The binder, a nanobody, covers a patch of helices and loops on a transcriptional regulator from an unclassified Candidatus Melainabacteria organism. The patch mixes acidic side chains and lysines with leucines, threonines and tyrosines.

Target sequence: MKISSQEEYGLRCLLQVARLTSKGELASLEGIANAEHISSDYAAKLLTVLRQTNLVESVRGKNGGYKLTKLPETIYLDEVIRHLSGELFETESCQQFTGNDSKCVHISCCSIRSVWLSISQILFGILKKITLKDLMQKEDILTKYLKNDLSLAS

Starting nanobody: QVQLVESGGGLVQAGDSLRLACAASGIANSEYRVGWFRQAPGKEREYIARILDDGSGQYYADSVKGRYTISRDNAKNTAYLQMNSLKPEDTANYYCAANVYDSSRRTGGFKQYWGQGTQVTVSS

Numbering runs sequentially along each chain, not by an antibody scheme. All three nanobody loops, CDR1 to CDR3, reach the target, and its framework lies against target Leu71, Glu73 and Thr74. The structures and binding outcomes here are all computed estimates, and none has been measured. Each round modifies the running best, initially the starting nanobody, and is compared with it.

## Round 1

Gly57 in CDR2 has no steady contact with the target. What does G57F do?

Prediction: Predicted affinity holds about level, and the substitution is not kept. Phe57 rests against target Lys129, Tyr145 and Leu150, but losses elsewhere, including binder Asp54's salt bridge to target Lys128, may offset this.

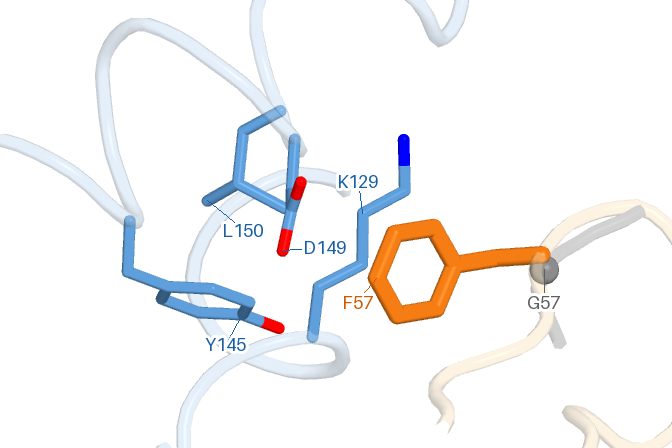
G57F near target Lys129, Tyr145 and Leu150, with the old side chain gray, the new one orange and target residues blue. Only one of the repeated predictions is pictured each time, with dashes for its possible hydrogen bonds; some don't hold up in repeat predictions, and the text doesn't count them.

## Round 2

In CDR3, Gly108 grazes target His83, while Gln112 lies against target Lys70 and hydrogen-bonds to Thr74. How do G108F and Q112R fare?

Prediction: The variant is far less likely to bind, by the model, and is dropped. No reliable pose emerges. Arginine beside target Lys70 may be repelled, though either substitution could be responsible.

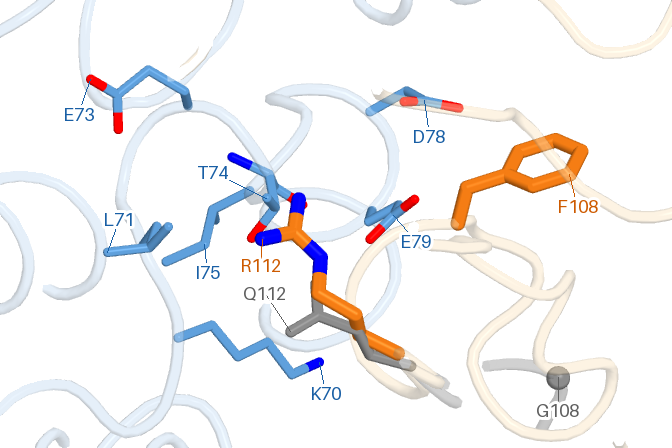
Q112R and G108F laid onto the earlier pose, with target Lys70, Thr74 and Glu79.

## Round 3

Arg33 in CDR1 rests on target Tyr76 and forms salt bridges with Asp78 and Glu79, the latter also touched by CDR3's Phe110. What follows from R33T with F110R?

Prediction: Predicted affinity falls sharply, and the nanobody cannot be placed with confidence. Threonine cannot form those salt bridges, and an arginine elsewhere apparently does not compensate.

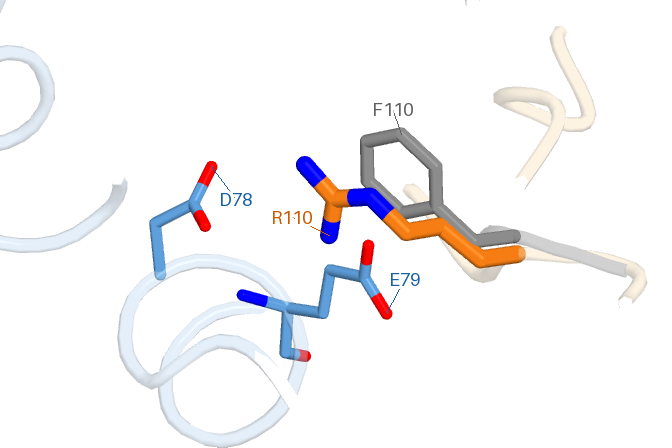
F110R laid onto the earlier pose, with target Asp78 and Glu79.

## Round 4

Gly109 in CDR3 only brushes target His83. What happens with G109L?

Prediction: Predicted affinity rises, and this becomes the running best. Leu109 settles against target His83, probably supplying nonpolar contact that glycine, lacking a side chain, cannot offer.

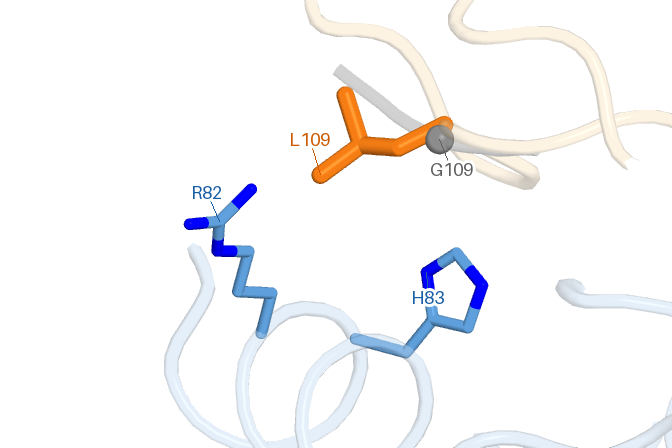
G109L beside target Arg82 and His83.

## Round 5

Binder Arg33 pairs with target Asp78 and Glu79, and binder Leu109 leans on target His83. What do R33Q and L109P do?

Prediction: By the model, binding becomes much less likely, so neither is kept. There is no dependable pose to inspect. Glutamine lacks the positive charge and proline restricts the backbone, so both may contribute.

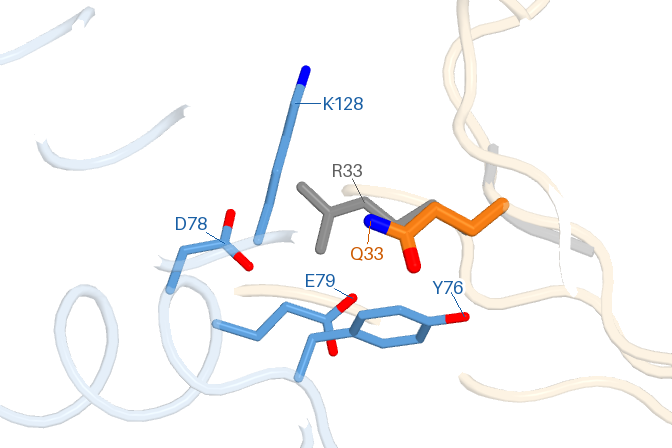
R33Q laid onto the earlier pose, with target Tyr76, Asp78 and Glu79.

## Round 6

Binder Arg33 bridges to the same target acids, while CDR2's Asp53 forms a salt bridge with target Lys128. How does R33K with D53Q compare?

Prediction: Predicted affinity falls steeply, leaving the pose uncertain. Lysine keeps the charge but lacks arginine's flat, multiply hydrogen-bonding tip, and glutamine cannot form a salt bridge. Either loss could matter.

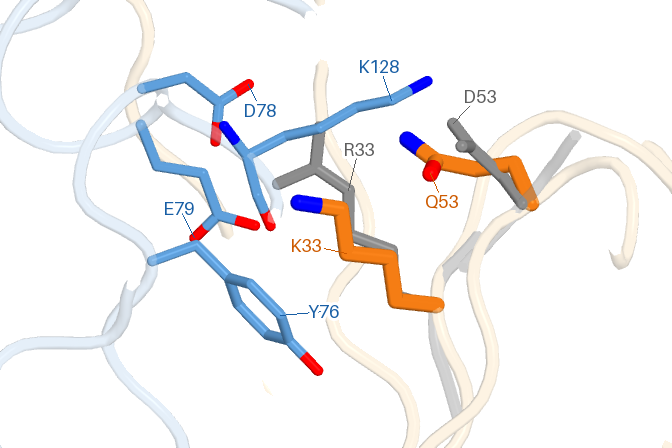
R33K and D53Q laid onto the earlier pose, with target Asp78, Glu79 and Lys128.

## Round 7

CDR2's Ser56 skims target Lys128 and Lys129, and binder Leu109 sits against target His83. What comes of S56E and L109E?

Prediction: This design is less likely to bind, by the model, and is set aside. Both glutamates make only glancing contact, and binder Arg50 loses its salt bridge to target Asp134. Giving up the leucine's packing plausibly adds to the cost.

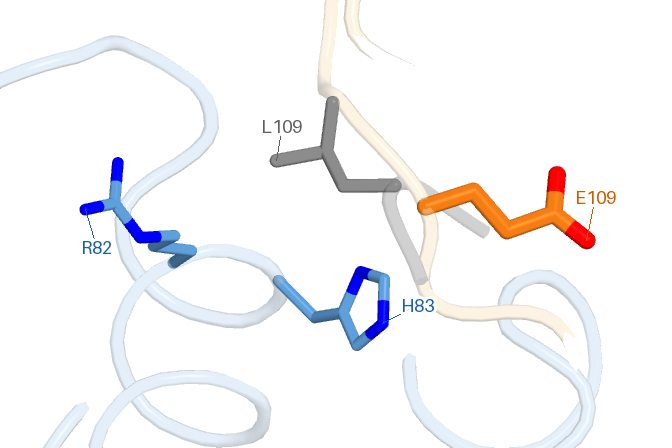
L109E beside target Arg82 and His83.

## Round 8

Binder Gly108 grazes target His83, and binder Phe110 touches target Glu79. What is the effect of G108V with F110K?

Prediction: A large fall in predicted affinity follows, with no trustworthy pose. Branched valine may strain the loop, or lysine may fail to replace the ring's packing despite the nearby acid.

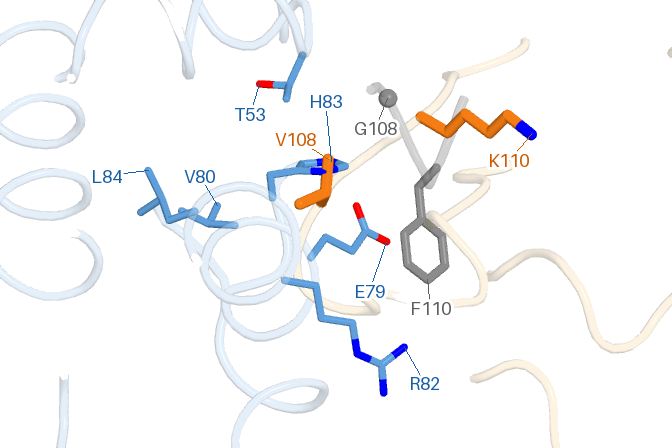
F110K and G108V laid onto the earlier pose, with target Thr53, Glu79 and His83.

## Round 9

Binder Gly108 still scarcely reaches target His83. What does G108H do alone?

Prediction: The model finds binding about as likely as before, and glycine stays. His108 hydrogen-bonds to the backbone of target Gln52 and touches Thr53 and Asn54. These added contacts do not explain the level result.

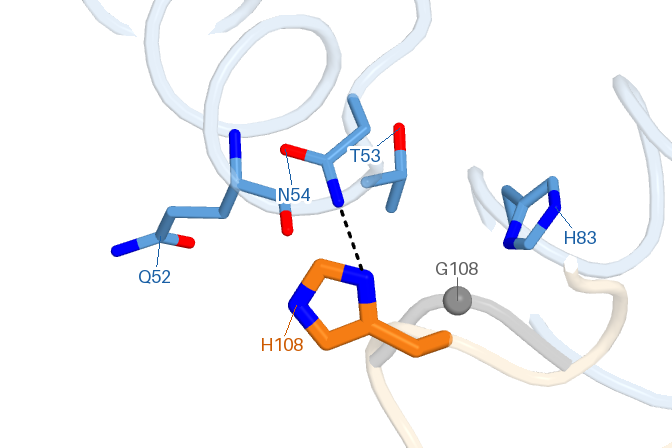
G108H with target Gln52, Thr53, Asn54 and His83.

## Round 10

CDR3's Asn99 hydrogen-bonds to target Glu79 and the Thr74 backbone, and binder Phe110 also meets that glutamate. How do N99D and F110Y fare?

Prediction: The pair makes binding far less likely, by the model, and gives no reliable pose. Aspartate would put a negative charge beside target Glu79, a plausible cause, although the tyrosine's effect is not separated.

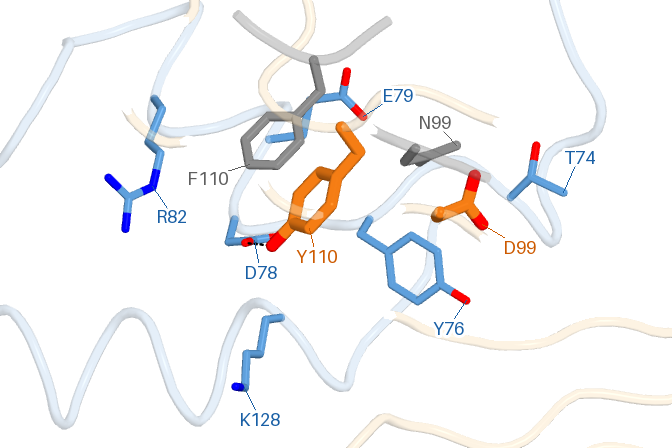
F110Y and N99D with target Thr74, Tyr76 and Glu79.

## Round 11

CDR2's Arg50 contacts target Tyr76 and Thr131, hydrogen-bonds to Tyr145 and the Lys129 backbone, and pairs with Asp134. Binder Arg33 engages target Tyr76, Asp78 and Glu79. What about R33I with R50W?

Prediction: Predicted affinity falls a long way, and no convincing complex forms. Two hydrophobic side chains probably cannot satisfy the acids that the arginines pair with.

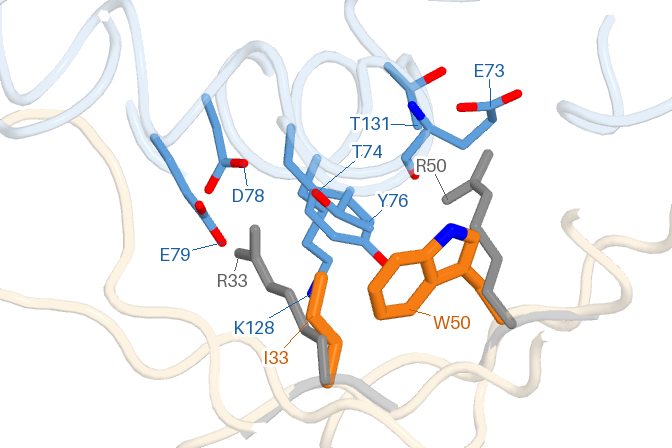
R50W and R33I laid onto the earlier pose, with target Tyr76, Asp78, Glu79 and Thr131.

## Round 12

Neither CDR1's Ala28 nor CDR2's Gly57 steadily touches the target. What do A28G and G57F do together?

Prediction: The design is more likely to bind, by the model, and both join Leu109 in the running best. Phe57 lies against target Lys129 and Leu150, while Gly28 makes no steady contact. Since G57F alone changes little in the starting nanobody, the contacts do not fully explain this gain.

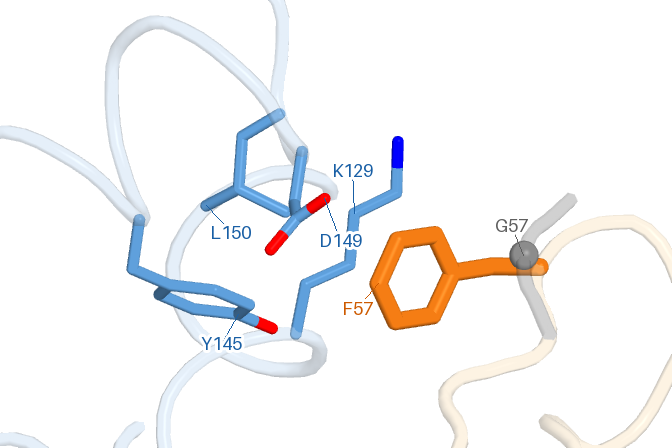
G57F with target Lys129, Tyr145, Asp149 and Leu150.

## Round 13

Binder Arg33 and Arg50 both rest on target Tyr76 and pair with target acids. What results from R33K and R50Y?

Prediction: Predicted affinity falls heavily, and the running best stands. The pose is unresolved, but tyrosine cannot form a salt bridge with target Asp134, and lysine may again be a poor stand-in for arginine.

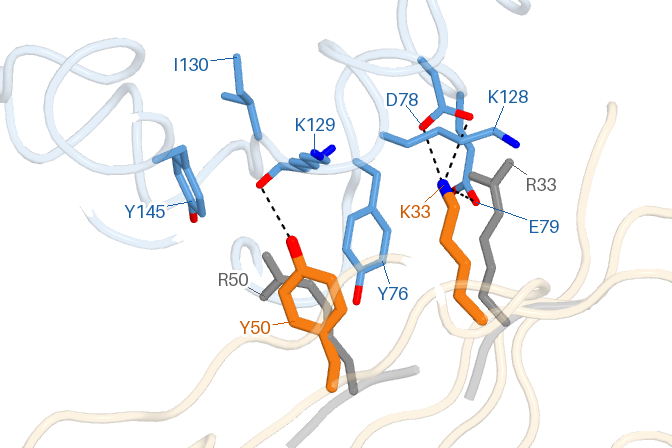
R50Y and R33K with target Tyr76, Asp78, Glu79 and Tyr145.

## Round 14

Binder Asn99 hydrogen-bonds to target Glu79 and the Thr74 backbone. Binder Gln112 hydrogen-bonds to that threonine too and touches target Lys70. How does N99D with Q112L compare?

Prediction: Binding is much less likely, by the model. Asp99 gains a salt bridge to target Lys70 but sits close to the like-charged Glu79. Leu112 touches target Lys70 and Thr74 without hydrogen bonding. Repulsion and lost hydrogen bonds probably outweigh the new bridge.

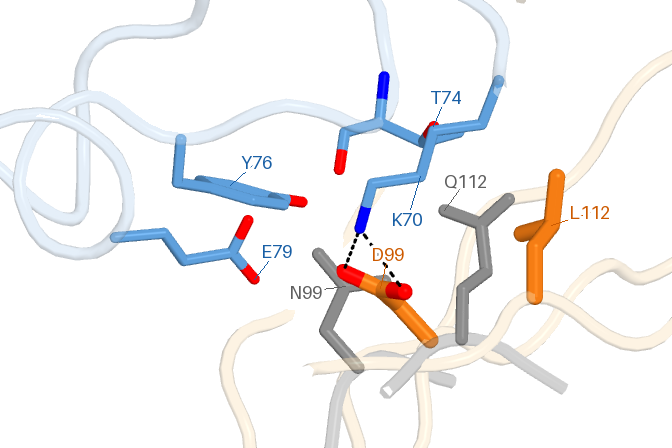
N99D and Q112L with target Lys70, Thr74 and Glu79.

## Round 15

Leu52 in CDR2 lies along target Lys128 and Lys129. What does L52N do?

Prediction: Predicted affinity falls sharply, so leucine stays. Asn52 has no steady target contact, and binder Arg50 no longer touches target Thr131. The lysines' hydrocarbon stems likely suit a nonpolar neighbour better than a small amide.

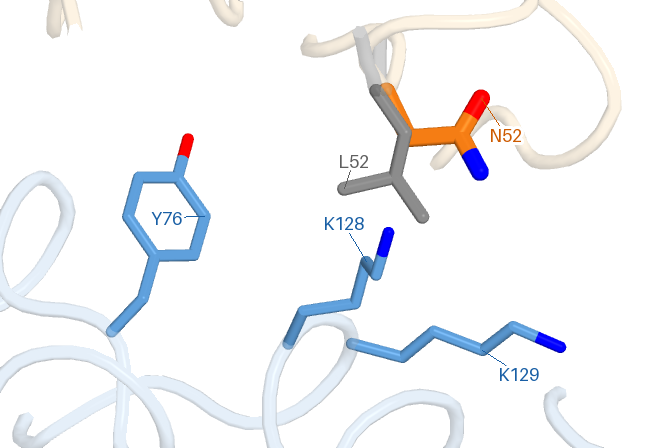
L52N with target Tyr76, Lys128 and Lys129.

## Round 16

CDR2's Tyr59 now touches target Tyr145 and Asp149, while binder Gly108 brushes target His83. What follows from Y59H and G108Y?

Prediction: Predicted affinity rises greatly, and both enter the running best. His59 keeps contact with target Tyr145. Tyr108 rests against target Glu79 and hydrogen-bonds to it through its own backbone. CDR3 appears to resettle, with Phe110 moving to target Thr53 and Asn54. That may explain the gain, but neither substitution is tested alone.

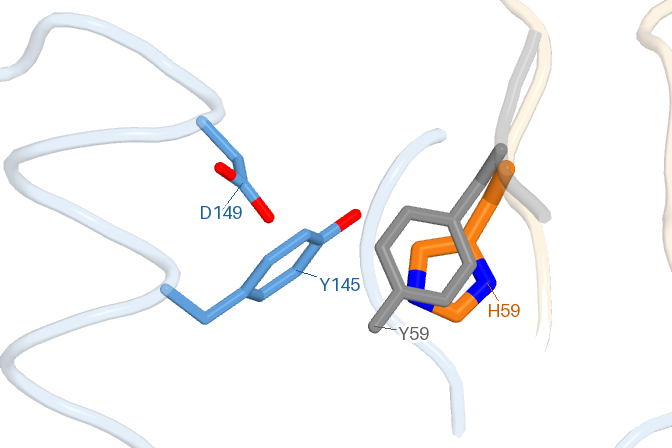
Y59H beside target Tyr145 and Asp149.

## Round 17

CDR1's Val34 skims target Tyr76, and binder Phe110 lies on target Thr53 and Asn54. What do V34I and F110I do?

Prediction: The variant is less likely to bind, by the model, and is not kept. Ile34 makes no steady contact, and Ile110 meets target Glu79 instead. Losing the ring's fit may be the cause, though the two substitutions are not separated.

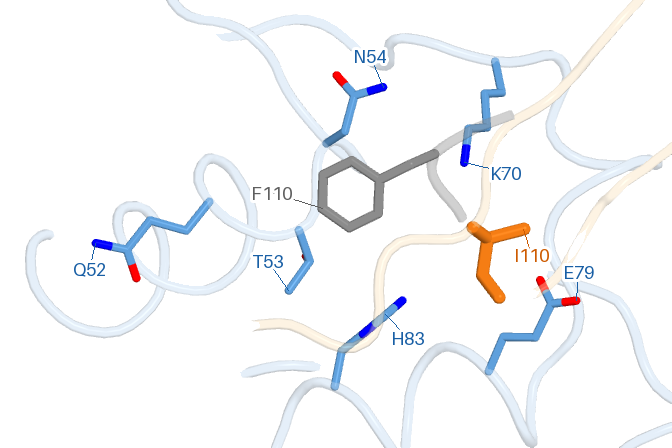
F110I with target Thr53, Asn54 and Glu79.

## The overall best

The round 16 design, carrying A28G, G57F, Y59H, G108Y and G109L, is the overall best. Its interface is confidently modelled, and its predicted affinity is far above the starting nanobody's.

Final sequence: QVQLVESGGGLVQAGDSLRLACAASGIGNSEYRVGWFRQAPGKEREYIARILDDGSFQHYADSVKGRYTISRDNAKNTAYLQMNSLKPEDTANYYCAANVYDSSRRTYLFKQYWGQGTQVTVSS

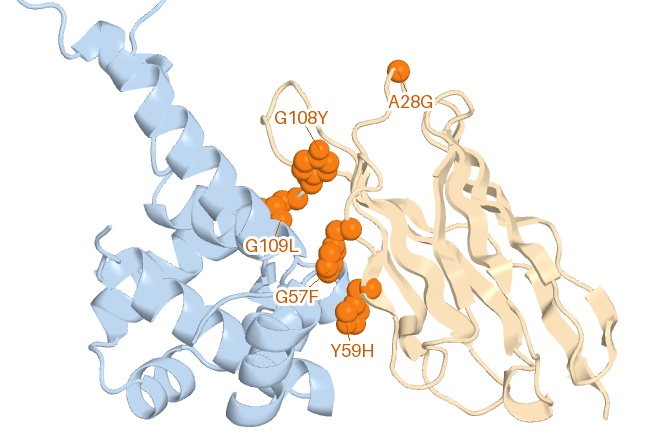
The final complex, with the target pale blue, the binder pale orange and side chains that differ from the start as orange spheres.

## What this target wants

The predictions favor arginines at binder positions 33 and 50, both resting on target Tyr76 and pairing with Asp78 and Asp134 respectively. Every variant replacing either fares far worse, though always with two substitutions at once. Nonpolar Leu52 beside target Lys128 has more direct support, as does leucine at binder position 109, which ends up against target Thr53, Leu55, Glu79 and His83.

The favored design also keeps neutral amides at binder positions 99 and 112 for hydrogen bonds to target Thr74, and framework aromatics Phe37, Tyr47 and Trp114 over target Leu71, Glu73 and Thr74. It retains Phe110 and adds rings at binder positions 57 and 108, although those additions improve the prediction only in pairs, alongside Gly28 and His59 respectively.

The predictions argue against aspartate at binder position 99, near target Glu79, against a small polar residue at 52, and against glutamate or proline at 109. Positive charges at binder positions 110 and 112 also appear only in much poorer variants. Except for position 52, these warnings rest on paired substitutions.